Mutating a nanobody against a phage head-tail adapter protein

The target was the phage head-tail adapter protein from Bacillales: MNEEFPHHVEFQIVGKVPDGGGGYKEDWVTVLDFNGFLDTPNSQELFQAQQLNYTLDRNLFYPYRTDVKEQMRCLFRYDSTVETYELVSKPQDQGGQRETMKLMLKLVPNG

The starting binder was a nanobody, numbered sequentially along its chain: DVQLQASGGGSVQAGGSLRLSCVASQNVEDFVMLGWYRQVPGSQRERVALIVEDLKLYAGSVEGRFTISRDNAKNSIYLQMNNLKPEDSAVYYCRAEGLGAYWGQGTQVTVSS

Predicted starting complex, target first:
Amino acid sequence: MNEEFPHHVEFQIVGKVPDGGGGYKEDWVTVLDFNGFLDTPNSQELFQAQQLNYTLDRNLFYPYRTDVKEQMRCLFRYDSTVETYELVSKPQDQGGQRETMKLMLKLVPNG
Amino acid sequence: DVQLQASGGGSVQAGGSLRLSCVASQNVEDFVMLGWYRQVPGSQRERVALIVEDLKLYAGSVEGRFTISRDNAKNSIYLQMNNLKPEDSAVYYCRAEGLGAYWGQGTQVTVSS
Repeated sequence: MNEEFPHHVEFQIVGKVPDGGGGYKEDWVTVLDFNGFLDTPNSQELFQAQQLNYTLDRNLFYPYRTDVKEQMRCLFRYDSTVETYELVSKPQDQGGQRETMKLMLKLVPNG
Repeated sequence: DVQLQASGGGSVQAGGSLRLSCVASQNVEDFVMLGWYRQVPGSQRERVALIVEDLKLYAGSVEGRFTISRDNAKNSIYLQMNNLKPEDSAVYYCRAEGLGAYWGQGTQVTVSS
């Protein structure tokens, strides 16, 4: 039941992309895409985040993998909307079982 | 107008090693992302290894066994494949991405048990 992953997400890093005129610009480059489950933090998590003065907007759960790195950002696209998230902390292996990862996310305003 | 030529595939016994090469017709440092993908018949291509800037990413099934590298002087990227398993058998494609995405024609890797 909790293993269904209906939400498609992308992960990006900053890279130097050719600008078409012989120079480079920094831009976000998609390096991973897969399905996960974007969920709302529970009341205890939200209370703890407020007490510690950090923002927690979403939890992402996804099948075990080790290639999501903390310098990445996460995009969620639905309909004509793009939500952009930064990682609050390193991805965690839930219970150490190598089955499901948990990743805490903060929404980036305006994209 | 960008051409990628993959080579180095072949048949090998399980536990063996192969090194794939991919030569680009333009400087590989002009691409933001370079990688290797593989495909078995009836499946979608899957990412095996990727270089973006100084970051290397690997599929979990190959981490610790495969190493991606780049040689800018030879306009080449490589995939060193160690401890090969029968499930690594596939057509391997190199890919480069900059202003557009470009694919090599693929090289067959066959691992027998």

None of these binders was made or assayed, so every structure and outcome here is a prediction.

Due to L50Y, in the binder's CDR2, the predicted interaction was undermined. The leucine had rested against target V31, and with tyrosine the nanobody could not be placed reliably. Disturbing that hydrophobic contact may have been the cost, though there was no trustworthy structure to check. The starting design remained the incumbent.

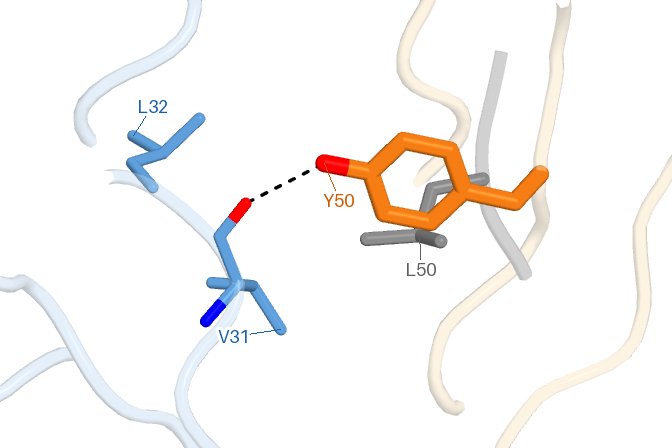
L50Y beside target V31 and L32, with the old side chain in gray, the new one in orange and target residues in blue. Here and below, any dashes link polar atoms that lie close in one sampled model; only those that persist from model to model count as bonds in the text.

When L50M/E53S/L55I was applied to CDR2, modelled binding persisted about unchanged, and the mutant was set aside. M50 still lay against target V31, and I55 against target I13. Binder E53 had touched target G15 and hydrogen-bonded to the K16 backbone, whereas serine bonded to the V14 backbone. Each replacement plausibly did a similar job, though offsetting effects could not be excluded.

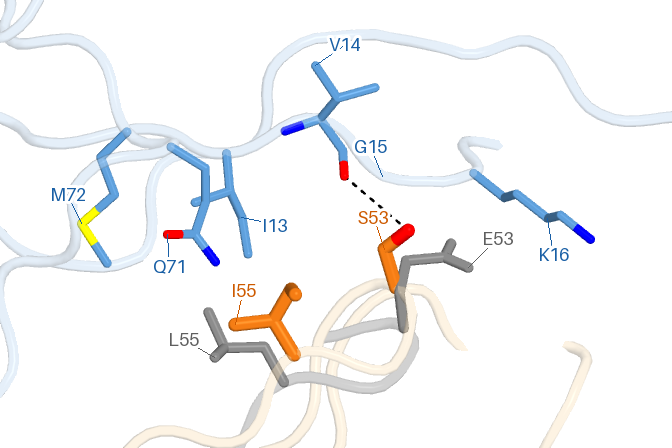
E53S and L55I with target I13, V14, G15, K16, Q71 and M72.

With the binder carrying V32Y, its predicted affinity fell sharply. This CDR1 valine had nestled among target G15, K16, V17 and V29, and the mutant gave no dependable binding mode. A site so close to the target's strands probably had no room for an aromatic ring.

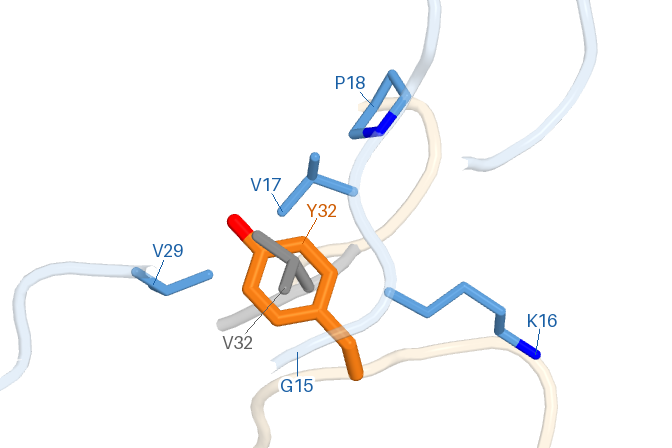
V32Y with target G15, K16, V17, P18 and V29.

In the L57R variant, computed recognition of the target was far poorer. L57, in CDR2, had sat against target V31, K69 and M72, and with arginine no convincing complex emerged. A long, positively charged side chain seemed ill suited to a partly hydrophobic patch that already held a lysine.

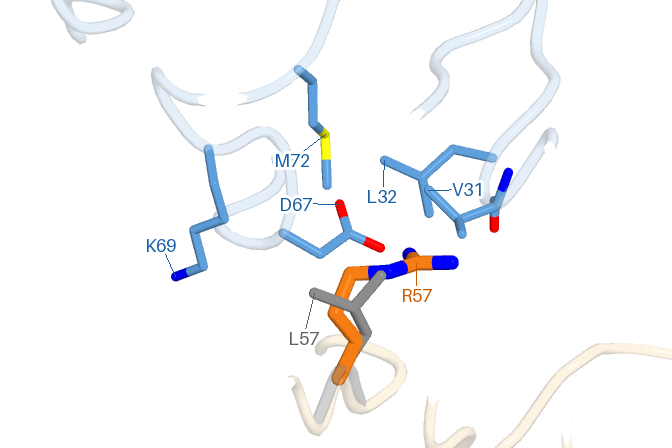
L57R laid onto the earlier design's pose, with target V31, L32, D67, K69 and M72.

Due to V52E, the modelled interaction was severely undermined. The CDR2 valine had bridged target I13 and V31, and the mutant's position on the target was uncertain. The likely problem was a carboxylate forced to shed water between hydrocarbon side chains that offered it no polar partner.

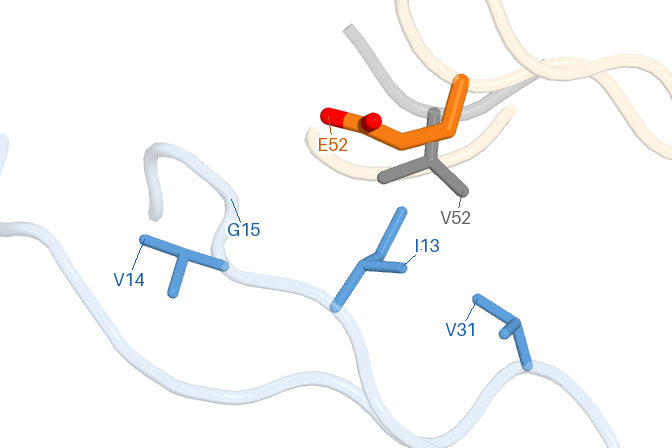
V52E with target I13, V14, G15 and V31.

When L99M was applied in CDR3, binding was expected to stay much the same. Methionine took over the leucine's contact with target P18, suggesting that either hydrophobic chain could cover the proline ring. Binder M33 lost its contact with target V29 at no evident net cost, and the incumbent kept its leucine.

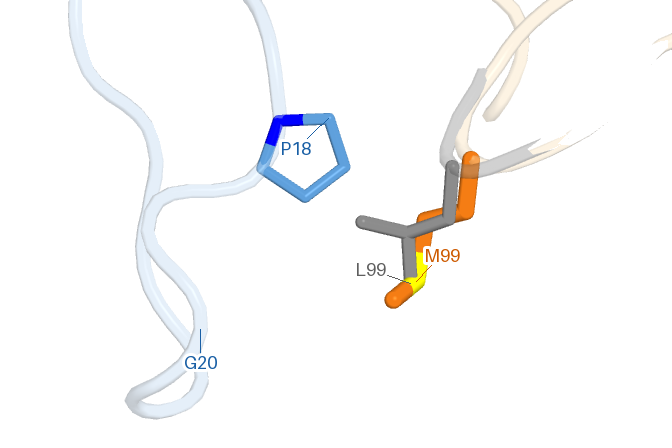
L99M with target P18 and G20.

With the binder carrying D30L, its computed affinity held roughly steady. The CDR1 aspartate had hydrogen-bonded to target Y24, while leucine only grazed P18 and Y24. Either that bond contributed little or the faint nonpolar contacts made up for it. The mutation was not kept.

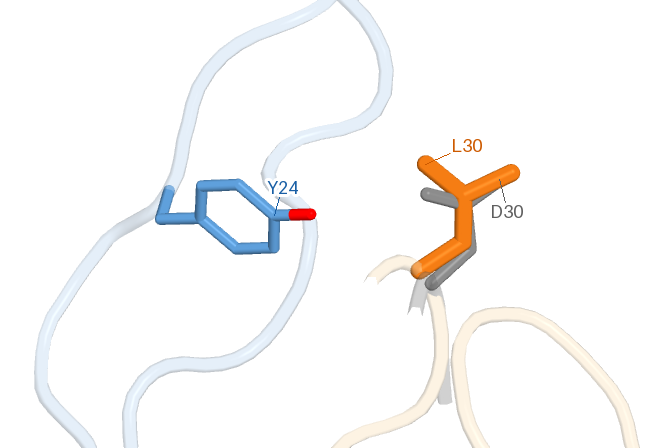
D30L with target Y24.

In the L57M variant, predicted recognition was much poorer. The leucine's contacts with target V31, K69 and M72 gave way to a complex with no reliable geometry. Since methionine is neutral and hydrophobic, charge alone could not explain this position's sensitivity, and the compact, branched shape of leucine probably mattered.

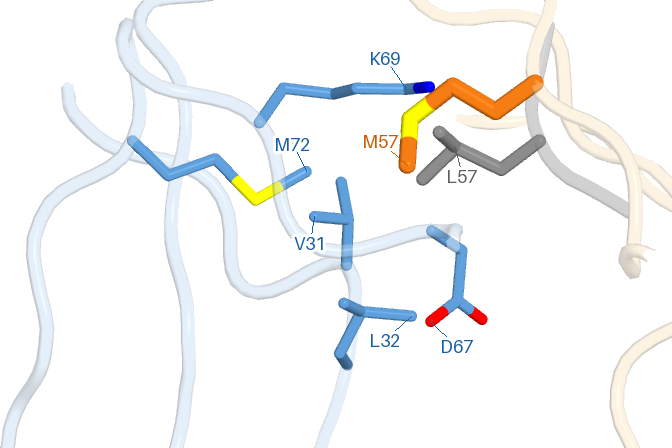
L57M with target V31, L32, D67, K69 and M72.

Due to D30E/M33A/L99V, the computed interaction was badly undermined. In the incumbent, binder D30 bonded to target Y24, M33 leaned on target V29 and L99 covered target P18. The mutant could not be docked with confidence. Shortening hydrophobic side chains in both CDR1 and CDR3 may have removed too much packing, but no single mutation could be blamed.

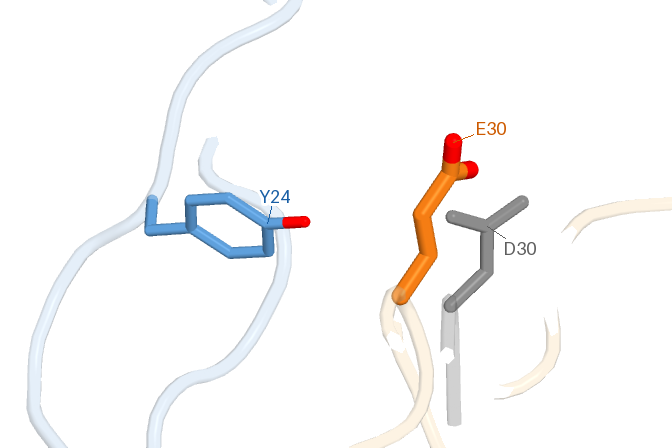
D30E with target Y24.

When G100R was applied in CDR3, predicted binding strengthened, and this mutant became the incumbent. Neither glycine nor arginine made a lasting contact with the target, and binder V32 actually lost its hold on target V17 and V29. The contacts therefore did not explain the gain. Replacing a flexible glycine might have restrained the loop, but that was conjecture.

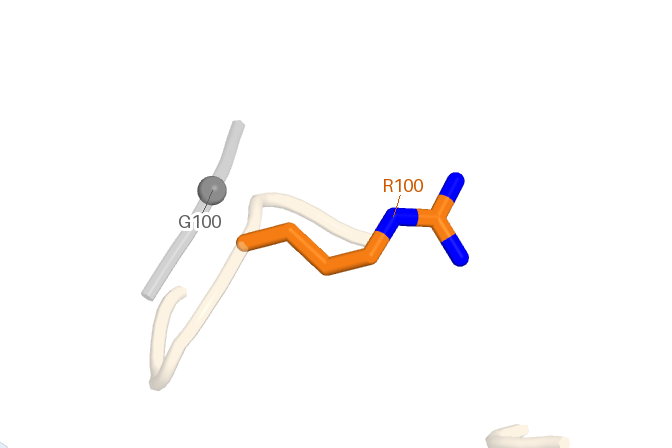
G100R, with no target residue near enough to be drawn.

With the binder also carrying V32T, its predicted affinity rose, and the mutation joined R100 in the incumbent. Valine had been touching target G15 and K16, whereas threonine lay against K16 and V29 and hydrogen-bonded to the K16 backbone. Elsewhere, binder E29 gained a backbone hydrogen bond to target K16, and binder L57 reached target L32. Threonine is close to valine in size and branching, so it probably fitted where tyrosine had not, while offering a hydroxyl to the target's main chain.

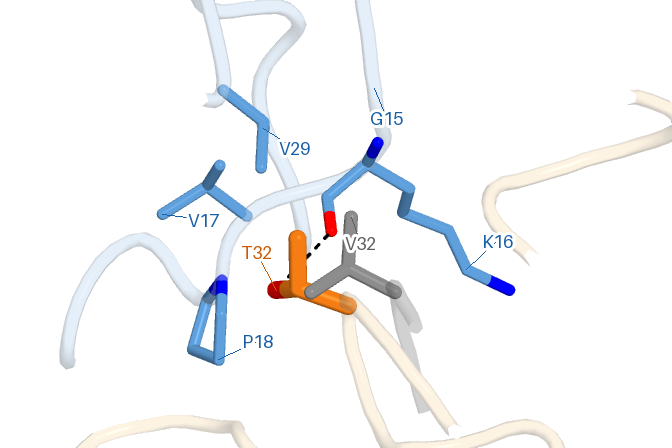
V32T with target G15, K16, V17, P18 and V29.

In the Y58F variant, modelled recognition was intact but no better, so the incumbent stood. Both rings at this CDR2 position merely brushed target D67, which suggested that the tyrosine hydroxyl did little for the interface.

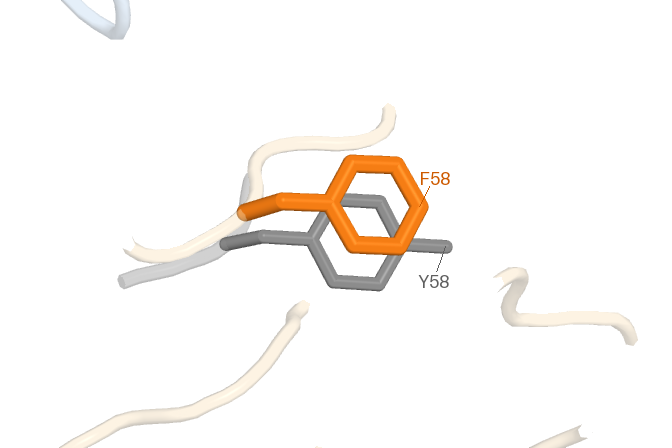
Y58F, with no target residue close enough to appear.

Due to E29F/V52I/L99T, spanning all three CDRs, the predicted interaction was greatly undermined. F29 only skimmed target K16, where glutamate had made a backbone hydrogen bond, and T99 scarcely reached target P18. I52 kept target I13 and V31 and added V29. Binder M33 also picked up target V29, while binder L57 let go of target L32. The added packing evidently did not compensate. Like the earlier mutant containing L99V, this one put a short side chain opposite target P18, a suspicious coincidence, although neither mutant isolated that change.

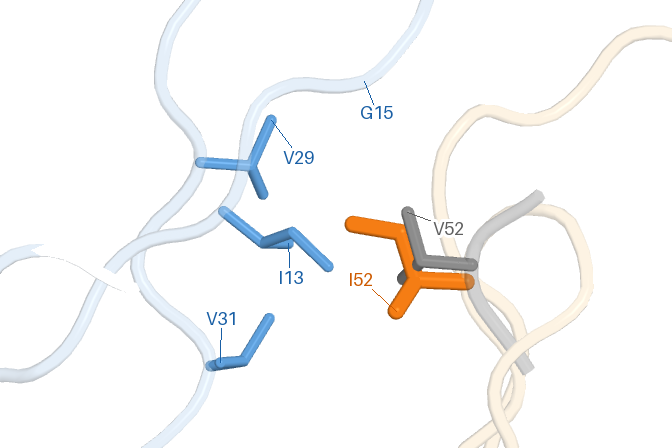
V52I with target I13, G15, V29 and V31.

When T32V/E97D/R100G was applied, computed binding weakened markedly. This undid both adopted mutations and shortened an acidic side chain in CDR3. V32 returned to target G15, K16, V17 and V29 without the threonine's hydrogen bond. The backbone bond from binder E29 to target K16 also went, as did the contact of binder L57 with target L32. Positions 97 and 100 had no persistent contacts before or after. The reversions could plausibly account for the loss, leaving the effect of E97D unknown.

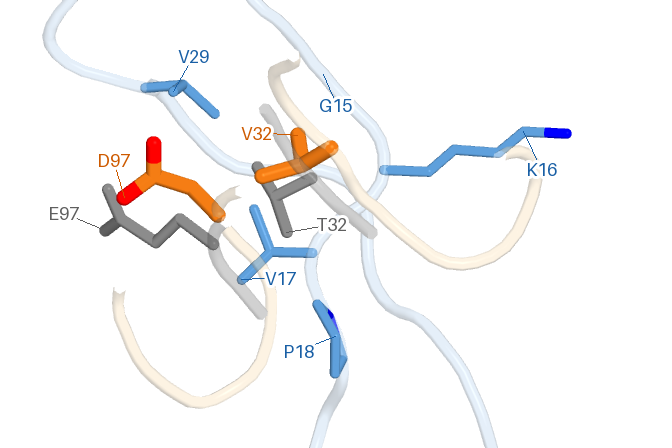
T32V and E97D with target G15, K16, V17, P18 and V29.

With the binder carrying L57K, its expected affinity fell steeply. The incumbent's leucine touched target V31, L32, D67, K69 and M72, and lysine left no credible arrangement of the complex, even with the acidic D67 nearby. As with arginine and methionine, a longer, more flexible chain seemed unable to reproduce the leucine's fit.

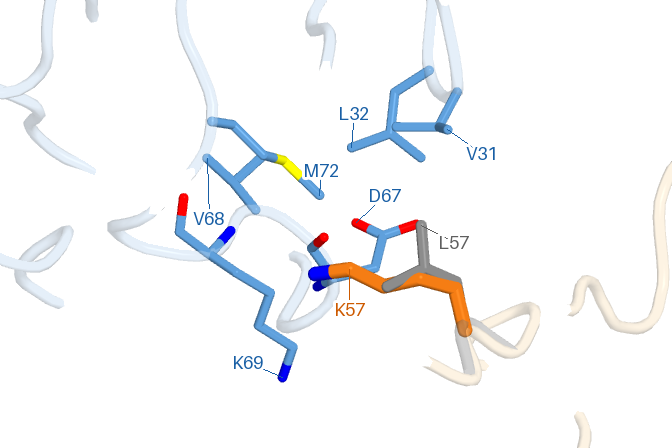
L57K laid onto the earlier design's pose, with target V31, L32, D67, V68, K69 and M72.

In the E29F/D30N/L50W variant, predicted recognition was better, and it became the incumbent. F29 preserved the backbone hydrogen bond to target K16, which needs no particular side chain. N30 lay against target Y24 and made a backbone hydrogen bond to it, in place of the aspartate's bond. W50 exchanged the leucine's packing against target V31 for a hydrogen bond to that residue's backbone. Binder V52 gained target V29, while binder L57 lost target K69 and M72. The indole may have placed a donor where tyrosine could not, and its acceptance argued against bulk alone as the trouble with L50Y. The surrounding sequence differed, however, and the gain belonged to the three mutations together.

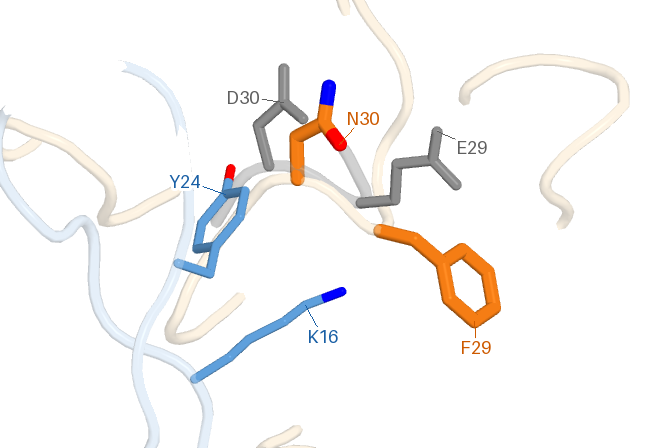
D30N and E29F with target K16 and Y24.

The best design overall thus carried E29F/D30N/V32T/L50W/G100R. It was predicted to bind far better than the starting nanobody, with moderate confidence in the modelled interface. Its sequence was: DVQLQASGGGSVQAGGSLRLSCVASQNVFNFTMLGWYRQVPGSQRERVAWIVEDLKLYAGSVEGRFTISRDNAKNSIYLQMNNLKPEDSAVYYCRAEGLRAYWGQGTQVTVSS

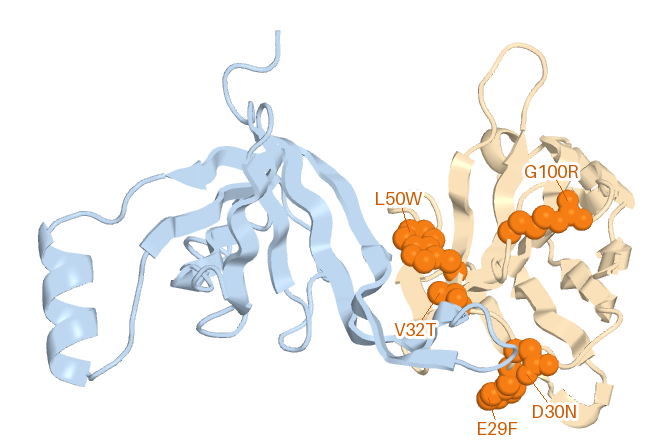
The whole final complex, with the target in pale blue, the binder in pale orange and the side chains that differ from the start as orange spheres.

Taken together, the predictions favored a hydrophobic CDR2 surface, with binder V52, L55 and L57 covering target I13, V29, V31 and L32. Position 57 appeared to need leucine, and position 52 a nonpolar side chain such as valine. Around that patch they favored hydrogen bonds to the target's main chain, from binder T32 and E53 to K16 and from binder W50 to V31, along with backbone bonds from binder F29 and N30 to target K16 and Y24. The small, hydroxyl-bearing T32 had support on its own, whereas F29, N30 and W50 were supported only as a set. In CDR3, leucine or methionine at 99 suited target P18, and arginine was preferred to glycine at 100 for reasons the contacts did not reveal. The predictions disfavored tyrosine at 32 or 50, glutamate at 52, and arginine, lysine or methionine at 57, and, less certainly, a short side chain at 99.